# Side-chain requirements for an antibody Fv against a DUF7480 protein

A surface made largely of loops poses an awkward chemical problem: a binder must satisfy exposed backbone groups and charges while covering the nonpolar side chains scattered among them. The site examined here, on a DUF7480 domain-containing protein from Enterobacterales, was of this kind.

Target sequence: MVLRRGITRGMLLLASLLALTGCPGSGDRLRPDETTSVRRTANNEVCFAVHNAQDYQPVFISINPRAIPPSKQKYFLRPPLTVKDAQLCIPSSFYTFASDGQFIVKYILKSRTQSVPTRSVVVGVEVSKGEIYAFPLANNEITR

Starting Fv: VH: QVQLQESGPGLVKPSQTLSLTCSFSGFSATNGNTLIGWIRQPSGKGLEWLAYIYLIGDKHYNPSLKSRLTISKDTSKNQVSLKITSVTAADTAVYFCARGNKFQFDYWGQGTLVTVSS VL: DIQMTQSTSSLSASVGDRVTITCRASQRILQPVAWYQQKPGKAVKLLIYYDAVLASGVPSRFSGSGSGTDYTLTISSLQQEDFATYFCQQSQNDRYTFGQGTKLEIK

A model of the two together, with the target as the first chain:
Amino acid sequence: MVLRRGITRGMLLLASLLALTGCPGSGDRLRPDETTSVRRTANNEVCFAVHNAQDYQPVFISINPRAIPPSKQKYFLRPPLTVKDAQLCIPSSFYTFASDGQFIVKYILKSRTQSVPTRSVVVGVEVSKGEIYAFPLANNEITR
Amino acid sequence: QVQLQESGPGLVKPSQTLSLTCSFSGFSATNGNTLIGWIRQPSGKGLEWLAYIYLIGDKHYNPSLKSRLTISKDTSKNQVSLKITSVTAADTAVYFCARGNKFQFDYWGQGTLVTVSS
Amino acid sequence: DIQMTQSTSSLSASVGDRVTITCRASQRILQPVAWYQQKPGKAVKLLIYYDAVLASGVPSRFSGSGSGTDYTLTISSLQQEDFATYFCQQSQNDRYTFGQGTKLEIK
Repeated sequence: MVLRRGITRGMLLLASLLALTGCPGSGDRLRPDETTSVRRTANNEVCFAVHNAQDYQPVFISINPRAIPPSKQKYFLRPPLTVKDAQLCIPSSFYTFASDGQFIVKYILKSRTQSVPTRSVVVGVEVSKGEIYAFPLANNEITR
Repeated sequence: QVQLQESGPGLVKPSQTLSLTCSFSGFSATNGNTLIGWIRQPSGKGLEWLAYIYLIGDKHYNPSLKSRLTISKDTSKNQVSLKITSVTAADTAVYFCARGNKFQFDYWGQGTLVTVSS
Repeated sequence: DIQMTQSTSSLSASVGDRVTITCRASQRILQPVAWYQQKPGKAVKLLIYYDAVLASGVPSRFSGSGSGTDYTLTISSLQQEDFATYFCQQSQNDRYTFGQGTKLEIK
């Protein structure tokens, strides 16, 4: 049954071509995002818990109101911020979460002394009547 | 499963308009940080950025080519299109579309060759 | 526009070599630099973003460094699959410019 053998071989070749043209794992080149908790300190700093902090320090941070168009979003390379006591704290001199509303905070952590992967953290932050808390971002606002 | 596929005419005559389409899937067209860009590469040469469009609408063009370029999107079809008017032999290249953000292109299509020839 | 210059267009090396590819901006830049790998018949691949962060799935032998005008991509121990063309890219002012590329060839 030459026709059936030809069809089977053709389907195998077609499947191989589909795998080459649309390899699923090759599409996400950026690090997946973690998330974490947020709190406000008595000194009016906004602090993010850093789990398994080791010697990780921030090399990038972006803080914007959720509604800001992408072309107007602000960020800092090598920000003057430090992970200390398993927290990354944002002093009000760096950024003020002054008005009620939703914000997206993203930062990249890199270990100075170890050859370990960098970590990407994204947190939805809501300010309401002086209180601050994390909220879930939409799937299209995070890298999985 | 991110996918990007360029389509174009293959051959275009000088002075005509070159139309390219990037069909994409596997990521949200409503993500405010996501953009699609067009980059070209003449044979044996480097990469030249042409334009990009945020999937929420903002567009930006290479200033040296801006008068000849139009980028647009059709979010209902998951497509981004690029038109280049008044083509010459200098527009012969492989044309790539790529997904990215403000800073980098993290996923590229395979490219499509366009030849401008009489 | 900010030009990115890769002064070496072609570089010969052997498997196991440490290879450094350089990229110089025509003026100081404050936006992140990215590095890409291109092989014939393959899609262009992001290697490094935010100057020094490895893209997912990129081997640890790749590293990026630099600031201001001078940026480097380093491969600490060259492998057979690393023979390719490498491009740097800047993104200042919502405009992207690429270096001319450095082709890494087997010696």

All structures and mutational effects were inferred from computation rather than measured. Numbering is sequential along each chain; binder residues carry VH or VL, and unprefixed residues belong to the target. Each mutant was compared with the parent sequence, the best design up to that point.

## VH CDR1 and the base of VH CDR3

VH p.Gly32Tyr strengthened the modelled interaction and entered the parent sequence. The glycine had only grazed Pro70, whereas the tyrosine rested against it and hydrogen-bonded to the backbones of Ile68 and Asn140. Bridging these segments probably outweighed the loss of some VL framework contacts with Arg29.

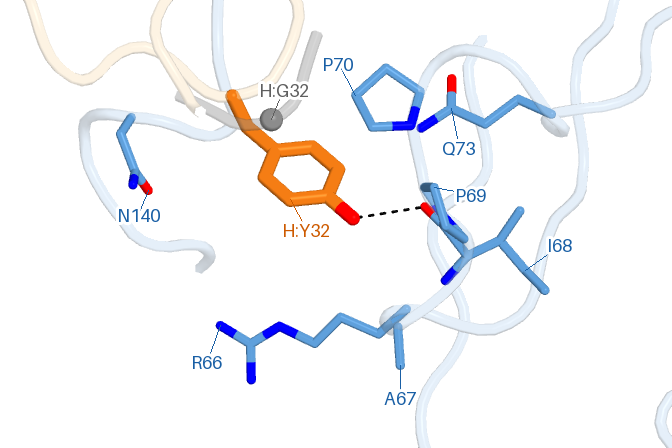
VH p.Gly32Tyr, with the old residue in gray, the new in orange, and target residues including Ile68, Pro70 and Asn140 in blue. Each close-up shows one of several predicted models, with close polar atoms joined by dashes; a bond that most other predictions lack is treated as absent in the text.

In CDR3, VH p.Asp106Tyr left predicted binding essentially unchanged and was not kept. The aspartate had lain against Arg29 and Leu30, while the tyrosine met only Leu30, so the ring apparently offered no net advantage.

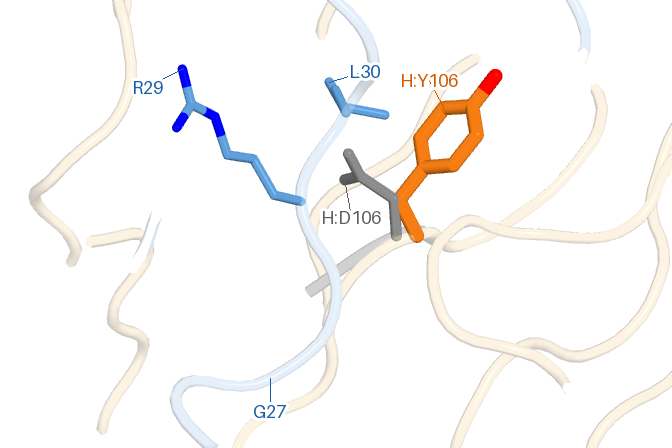
VH p.Asp106Tyr beside Gly27, Arg29 and Leu30.

VH p.Thr30Gln, in CDR1, made no appreciable difference to expected affinity and was set aside. Both residues bonded to Asn140 through their own backbone, which may explain why the side chain mattered little.

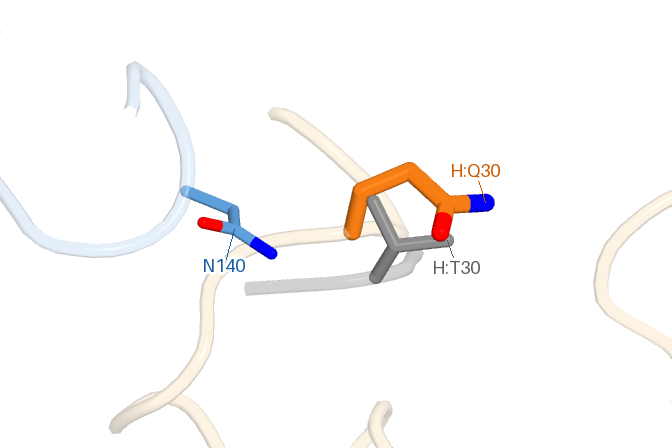
VH p.Thr30Gln beside Asn140.

VH p.Asp106Glu gave a poorer predicted binder and was discarded. Contact with Arg29 and Leu30 persisted, but the longer side chain brought its carboxylate near Asp28. Repulsion plausibly cost more than was gained from new hydrogen bonds between VH Tyr107 and the target backbone.

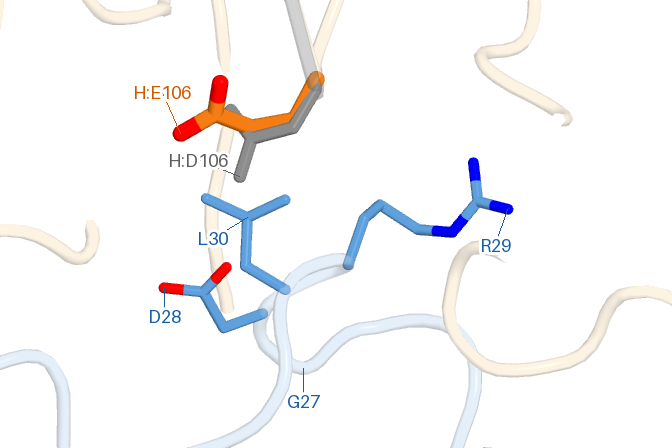
VH p.Asp106Glu with Asp28, Arg29 and Leu30.

## The surfaces around Leu30, Ser71 and Tyr75

Combining VH p.Asp58Trp in CDR2 with VL p.Pro32Met in CDR1 weakened the modelled interaction, and the parent sequence stood. The tryptophan settled against Pro69, which the aspartate had scarcely reached. The methionine kept the proline's contact with Leu77 but not with Tyr75, which also lost its hydrogen bond to VL Gln31. Disruption around Tyr75 was a possible cause, although neither mutation was tested alone.

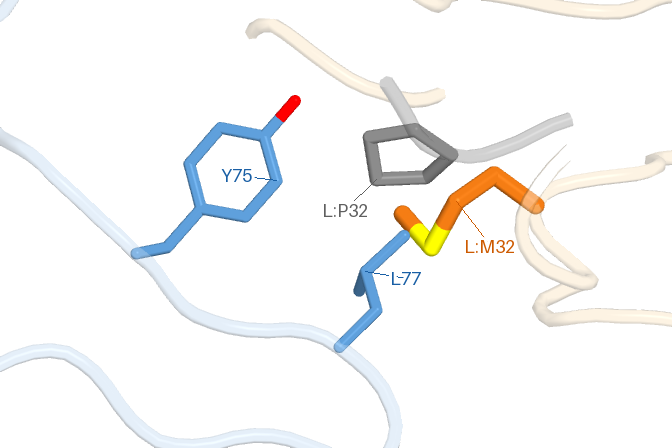
VL p.Pro32Met beside Tyr75 and Leu77.

VH p.Gln104Phe was expected to enhance affinity and was carried forward. At this CDR3 position, a marginal glutamine contact with Leu30 became direct packing by an aromatic ring, probably a better partner for an aliphatic side chain. VL Tyr50 also gained contact with Leu77.

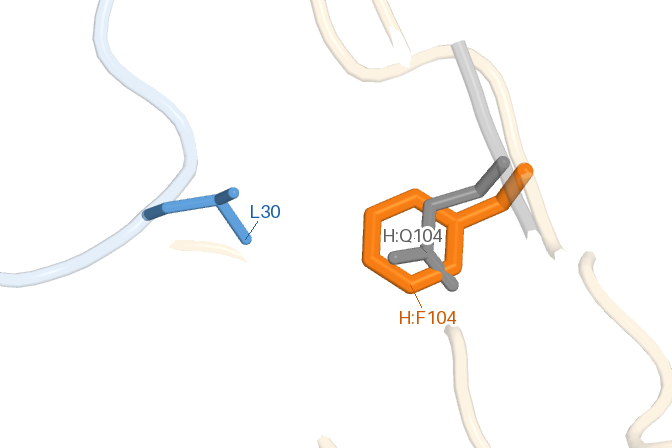
VH p.Gln104Phe beside Leu30.

With VL p.Pro32Tyr, the Fv was far less likely to bind, by the model, and the proline was retained. The tyrosine still met Tyr75 and Leu77, and added Phe60 and a hydrogen bond to the Val59 backbone. However, the Fv shifted on the target, suggesting that the ring could be housed only at the expense of the wider fit.

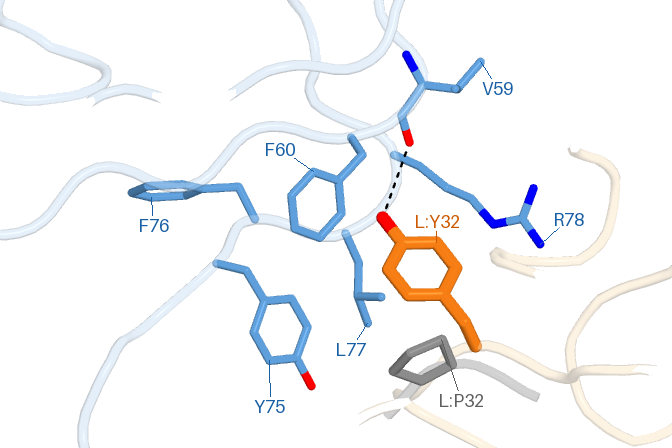
VL p.Pro32Tyr among Val59, Phe60, Tyr75 and Leu77.

The mutant carrying VH p.Asn33Asp and VH p.Phe104Ala was a much poorer predicted binder and was dropped. In CDR1, the aspartate exchanged the asparagine's hydrogen bond to Gln73 for a salt bridge with Lys106, while the alanine lost hold of Leu30. Removing the recently favored ring probably contributed, but the two effects were not separated.

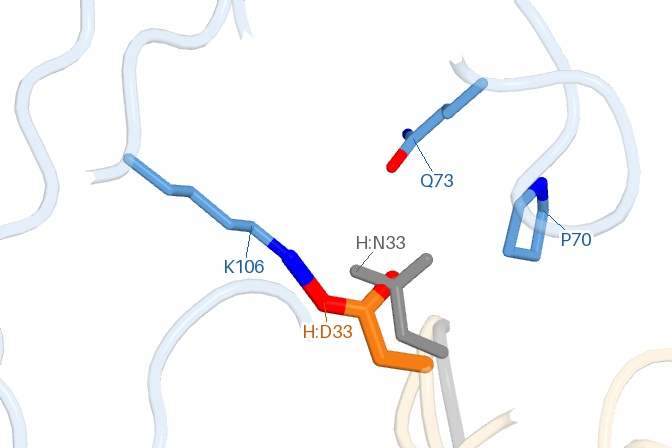
VH p.Asn33Asp with Pro70, Gln73 and Lys106.

VH p.Asp106Ser was neutral for predicted affinity and was not adopted. Like tyrosine at this position, serine kept contact with Leu30 and gave up Arg29, implying that the negative charge was dispensable.

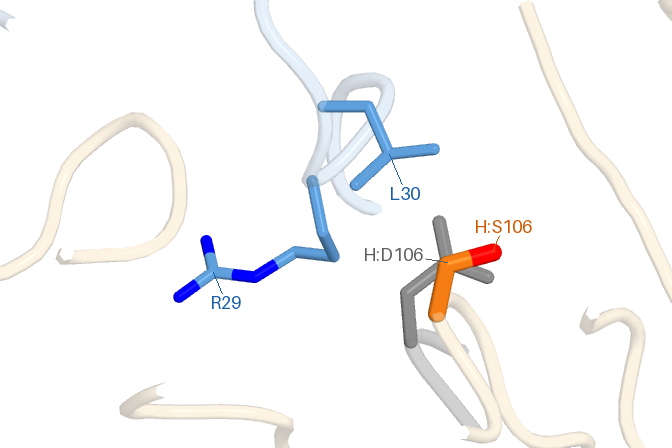
VH p.Asp106Ser beside Arg29 and Leu30.

Together, VH p.Asp106Ile and VL p.Tyr50Phe were expected to reduce affinity sharply, and neither was kept. The isoleucine preserved packing with Arg29 and Leu30. In VL CDR2, the phenylalanine held Phe60 and Ile108 but lost Leu77, and the backbone of VL Ala52 no longer bonded to Lys110. These modest changes did not readily explain so large an effect.

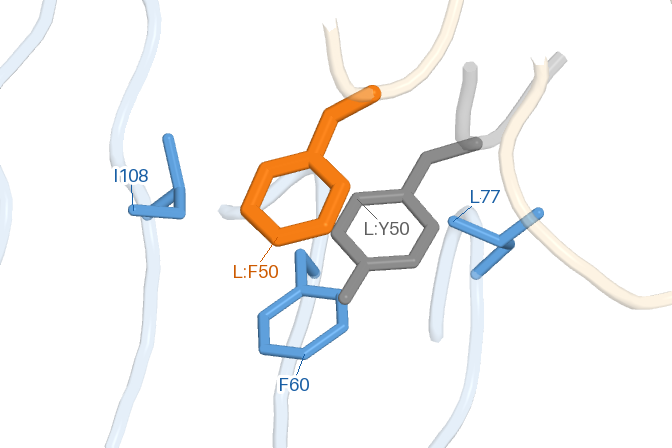
VL p.Tyr50Phe with Phe60, Leu77 and Ile108.

Pairing VH p.Asp58Glu with VL p.Gln31Thr produced a better predicted binder, which became the parent sequence. The glutamate hydrogen-bonded to Ser71, which the shorter aspartate had only brushed. The threonine, in VL CDR1, surrendered the glutamine's hydrogen bond and packing with Tyr75. The acid's longer reach offered one explanation, though the gain could be assigned only to the pair.

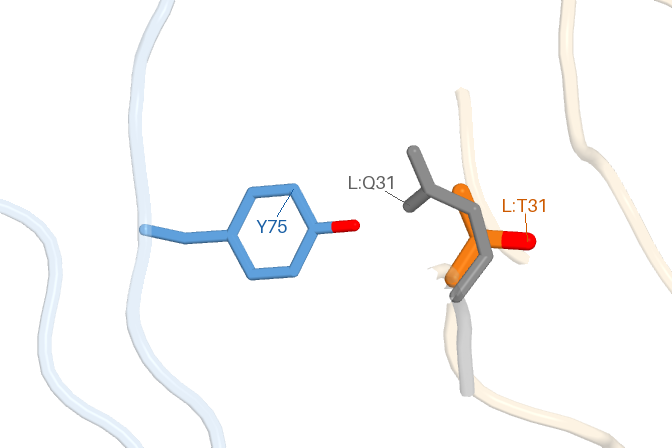
VL p.Gln31Thr beside Tyr75.

The modelled interaction became weaker with VH p.Phe103Ile and VL p.Pro32Leu, so both were abandoned. The isoleucine, in VH CDR3, kept Tyr75 but lost Phe60; the leucine kept Leu77 and traded Tyr75 for Phe60. As with methionine, replacing the proline removed its packing against Tyr75, a possible source of the penalty.

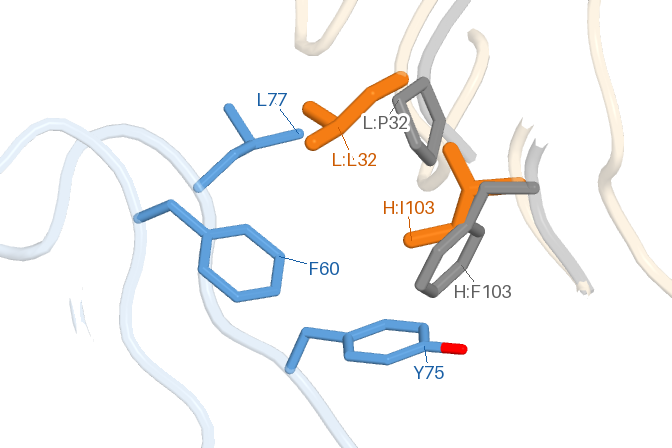
VL p.Pro32Leu and VH p.Phe103Ile with Phe60, Tyr75 and Leu77.

## The Pro70 and Asn140 segments and the strand surface

VH p.Asn33Trp with VH p.Ile56Val yielded a comparable predicted binder, leaving the parent sequence in place. The tryptophan replaced the hydrogen bond to Gln73 with packing across Pro70, Gln73, Ile104 and Glu141, and bonded to the Glu141 backbone. The valine, in CDR2, maintained contact with Pro70. Rearranged hydrogen bonds from VH Lys102 may have offset the broader coverage.

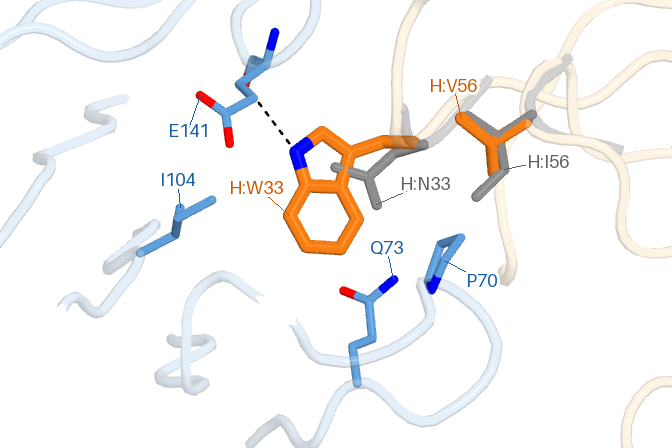
VH p.Asn33Trp and VH p.Ile56Val with Pro70, Gln73, Ile104 and Glu141.

On its own, VH p.Phe103Val hardly altered expected affinity and was not retained. Like isoleucine, valine touched Tyr75 without reaching Phe60. This tolerance pointed indirectly to VL p.Pro32Leu as the costlier member of the earlier pair.

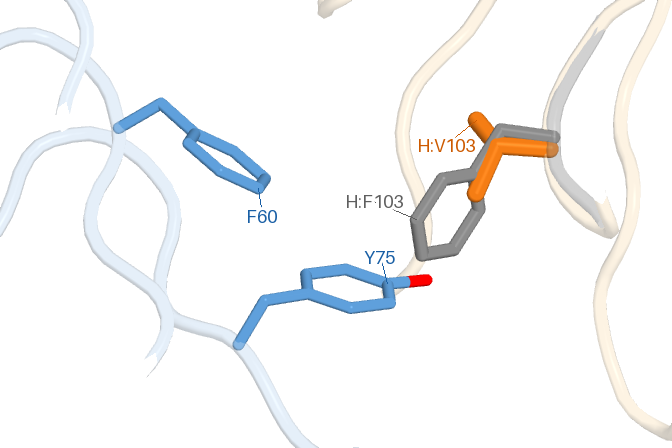
VH p.Phe103Val beside Phe60 and Tyr75.

After VH p.Tyr32Phe, the Fv was about as likely to bind, by the model, and the tyrosine stayed. Hydrogen bonds to the Ala67 and Ile68 backbones gave way to packing against Ile68, while the Pro70 contact and the backbone bond to Asn140 survived. The ring therefore seemed more important than its hydroxyl.

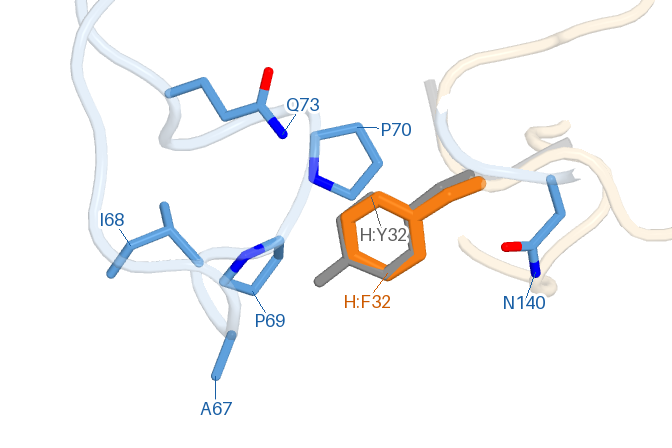
VH p.Tyr32Phe with Ala67, Ile68, Pro70 and Asn140.

Introducing VH p.Asn31Gln and VL p.Ala52Val made the modelled interaction stronger, and both joined the parent sequence. The glutamine preserved the VH CDR1 hydrogen bonds to the Asn140 and Ile142 backbones and added packing against Asn140. In VL CDR2, a backbone bond to Lys110 was replaced by valine contacts with Val59 and Lys110. Closer packing at either position could have been responsible.

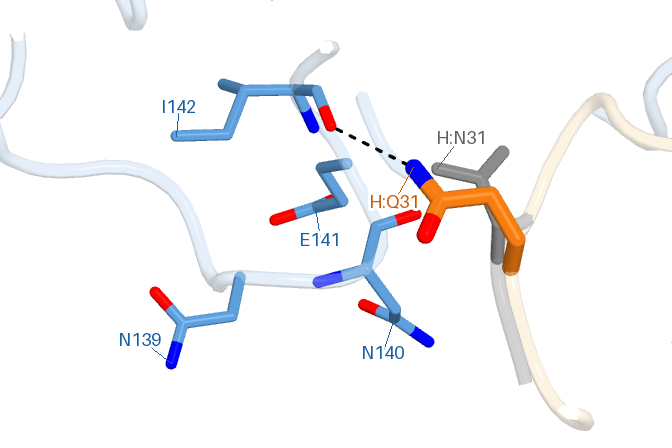
VH p.Asn31Gln beside the segment from Asn139 to Ile142.

The reversion VH p.Gln31Asn, combined with VH p.Lys102Arg, left predicted affinity level and was not carried forward. The asparagine bonded to Ile142 but lost Asn140. In CDR3, the arginine kept the lysine's bond to the Gln73 backbone, added another to that of Pro70, and leaned on Ser71. The mutations may have been individually neutral or may have cancelled.

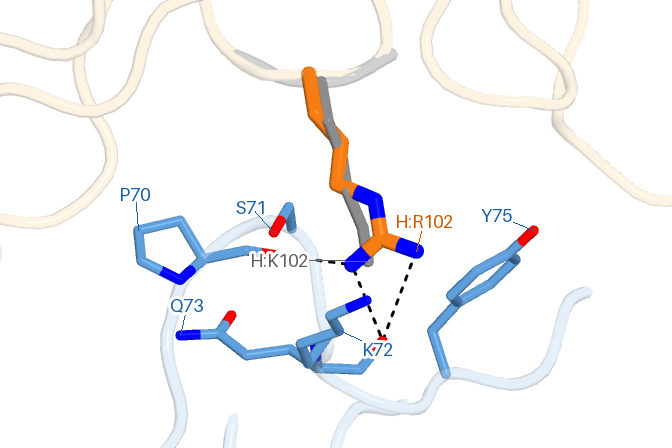
VH p.Lys102Arg with Pro70, Ser71 and Gln73.

## The interface as a whole

The best design carried VH p.Asn31Gln, p.Gly32Tyr, p.Asp58Glu and p.Gln104Phe, together with VL p.Gln31Thr and p.Ala52Val. It was a far better predicted binder than the starting Fv, and its interface was modelled with confidence.

Final Fv: VH: QVQLQESGPGLVKPSQTLSLTCSFSGFSATQYNTLIGWIRQPSGKGLEWLAYIYLIGEKHYNPSLKSRLTISKDTSKNQVSLKITSVTAADTAVYFCARGNKFFFDYWGQGTLVTVSS VL: DIQMTQSTSSLSASVGDRVTITCRASQRILTPVAWYQQKPGKAVKLLIYYDVVLASGVPSRFSGSGSGTDYTLTISSLQQEDFATYFCQQSQNDRYTFGQGTKLEIK

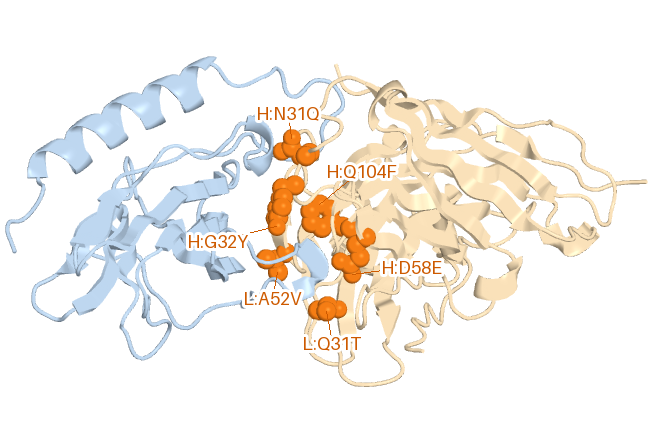
The final complex, with the target in pale blue, the Fv in pale orange, and side chains that differ from the start as orange spheres.

The predictions most clearly favored aromatic rings at VH 32, against Pro70, and at VH 104, against Leu30, each supported by a single mutation. They also favored two pairs: VH Glu58, reaching Ser71, with VL Thr31; and VH Gln31, on Asn140, with VL Val52, on Val59 and Lys110. Salt bridges from VH Arg99 to Asp28 and from VL Asp51 to Arg78 appeared in both the starting and final interfaces, although neither was probed.

Around Phe60, Tyr75 and Leu77, the predictions favored keeping the compact VL Pro32 and, less certainly, VL Tyr50, while VH 103 tolerated a smaller hydrophobic residue. They argued against bulk at VL 32 and against glutamate at VH 106, where even aspartate lay near Asp28 in the final complex and uncharged serine or tyrosine served about as well as aspartate. Additional contacts alone did not ensure a stronger predicted interaction, particularly when the Fv moved to accommodate them.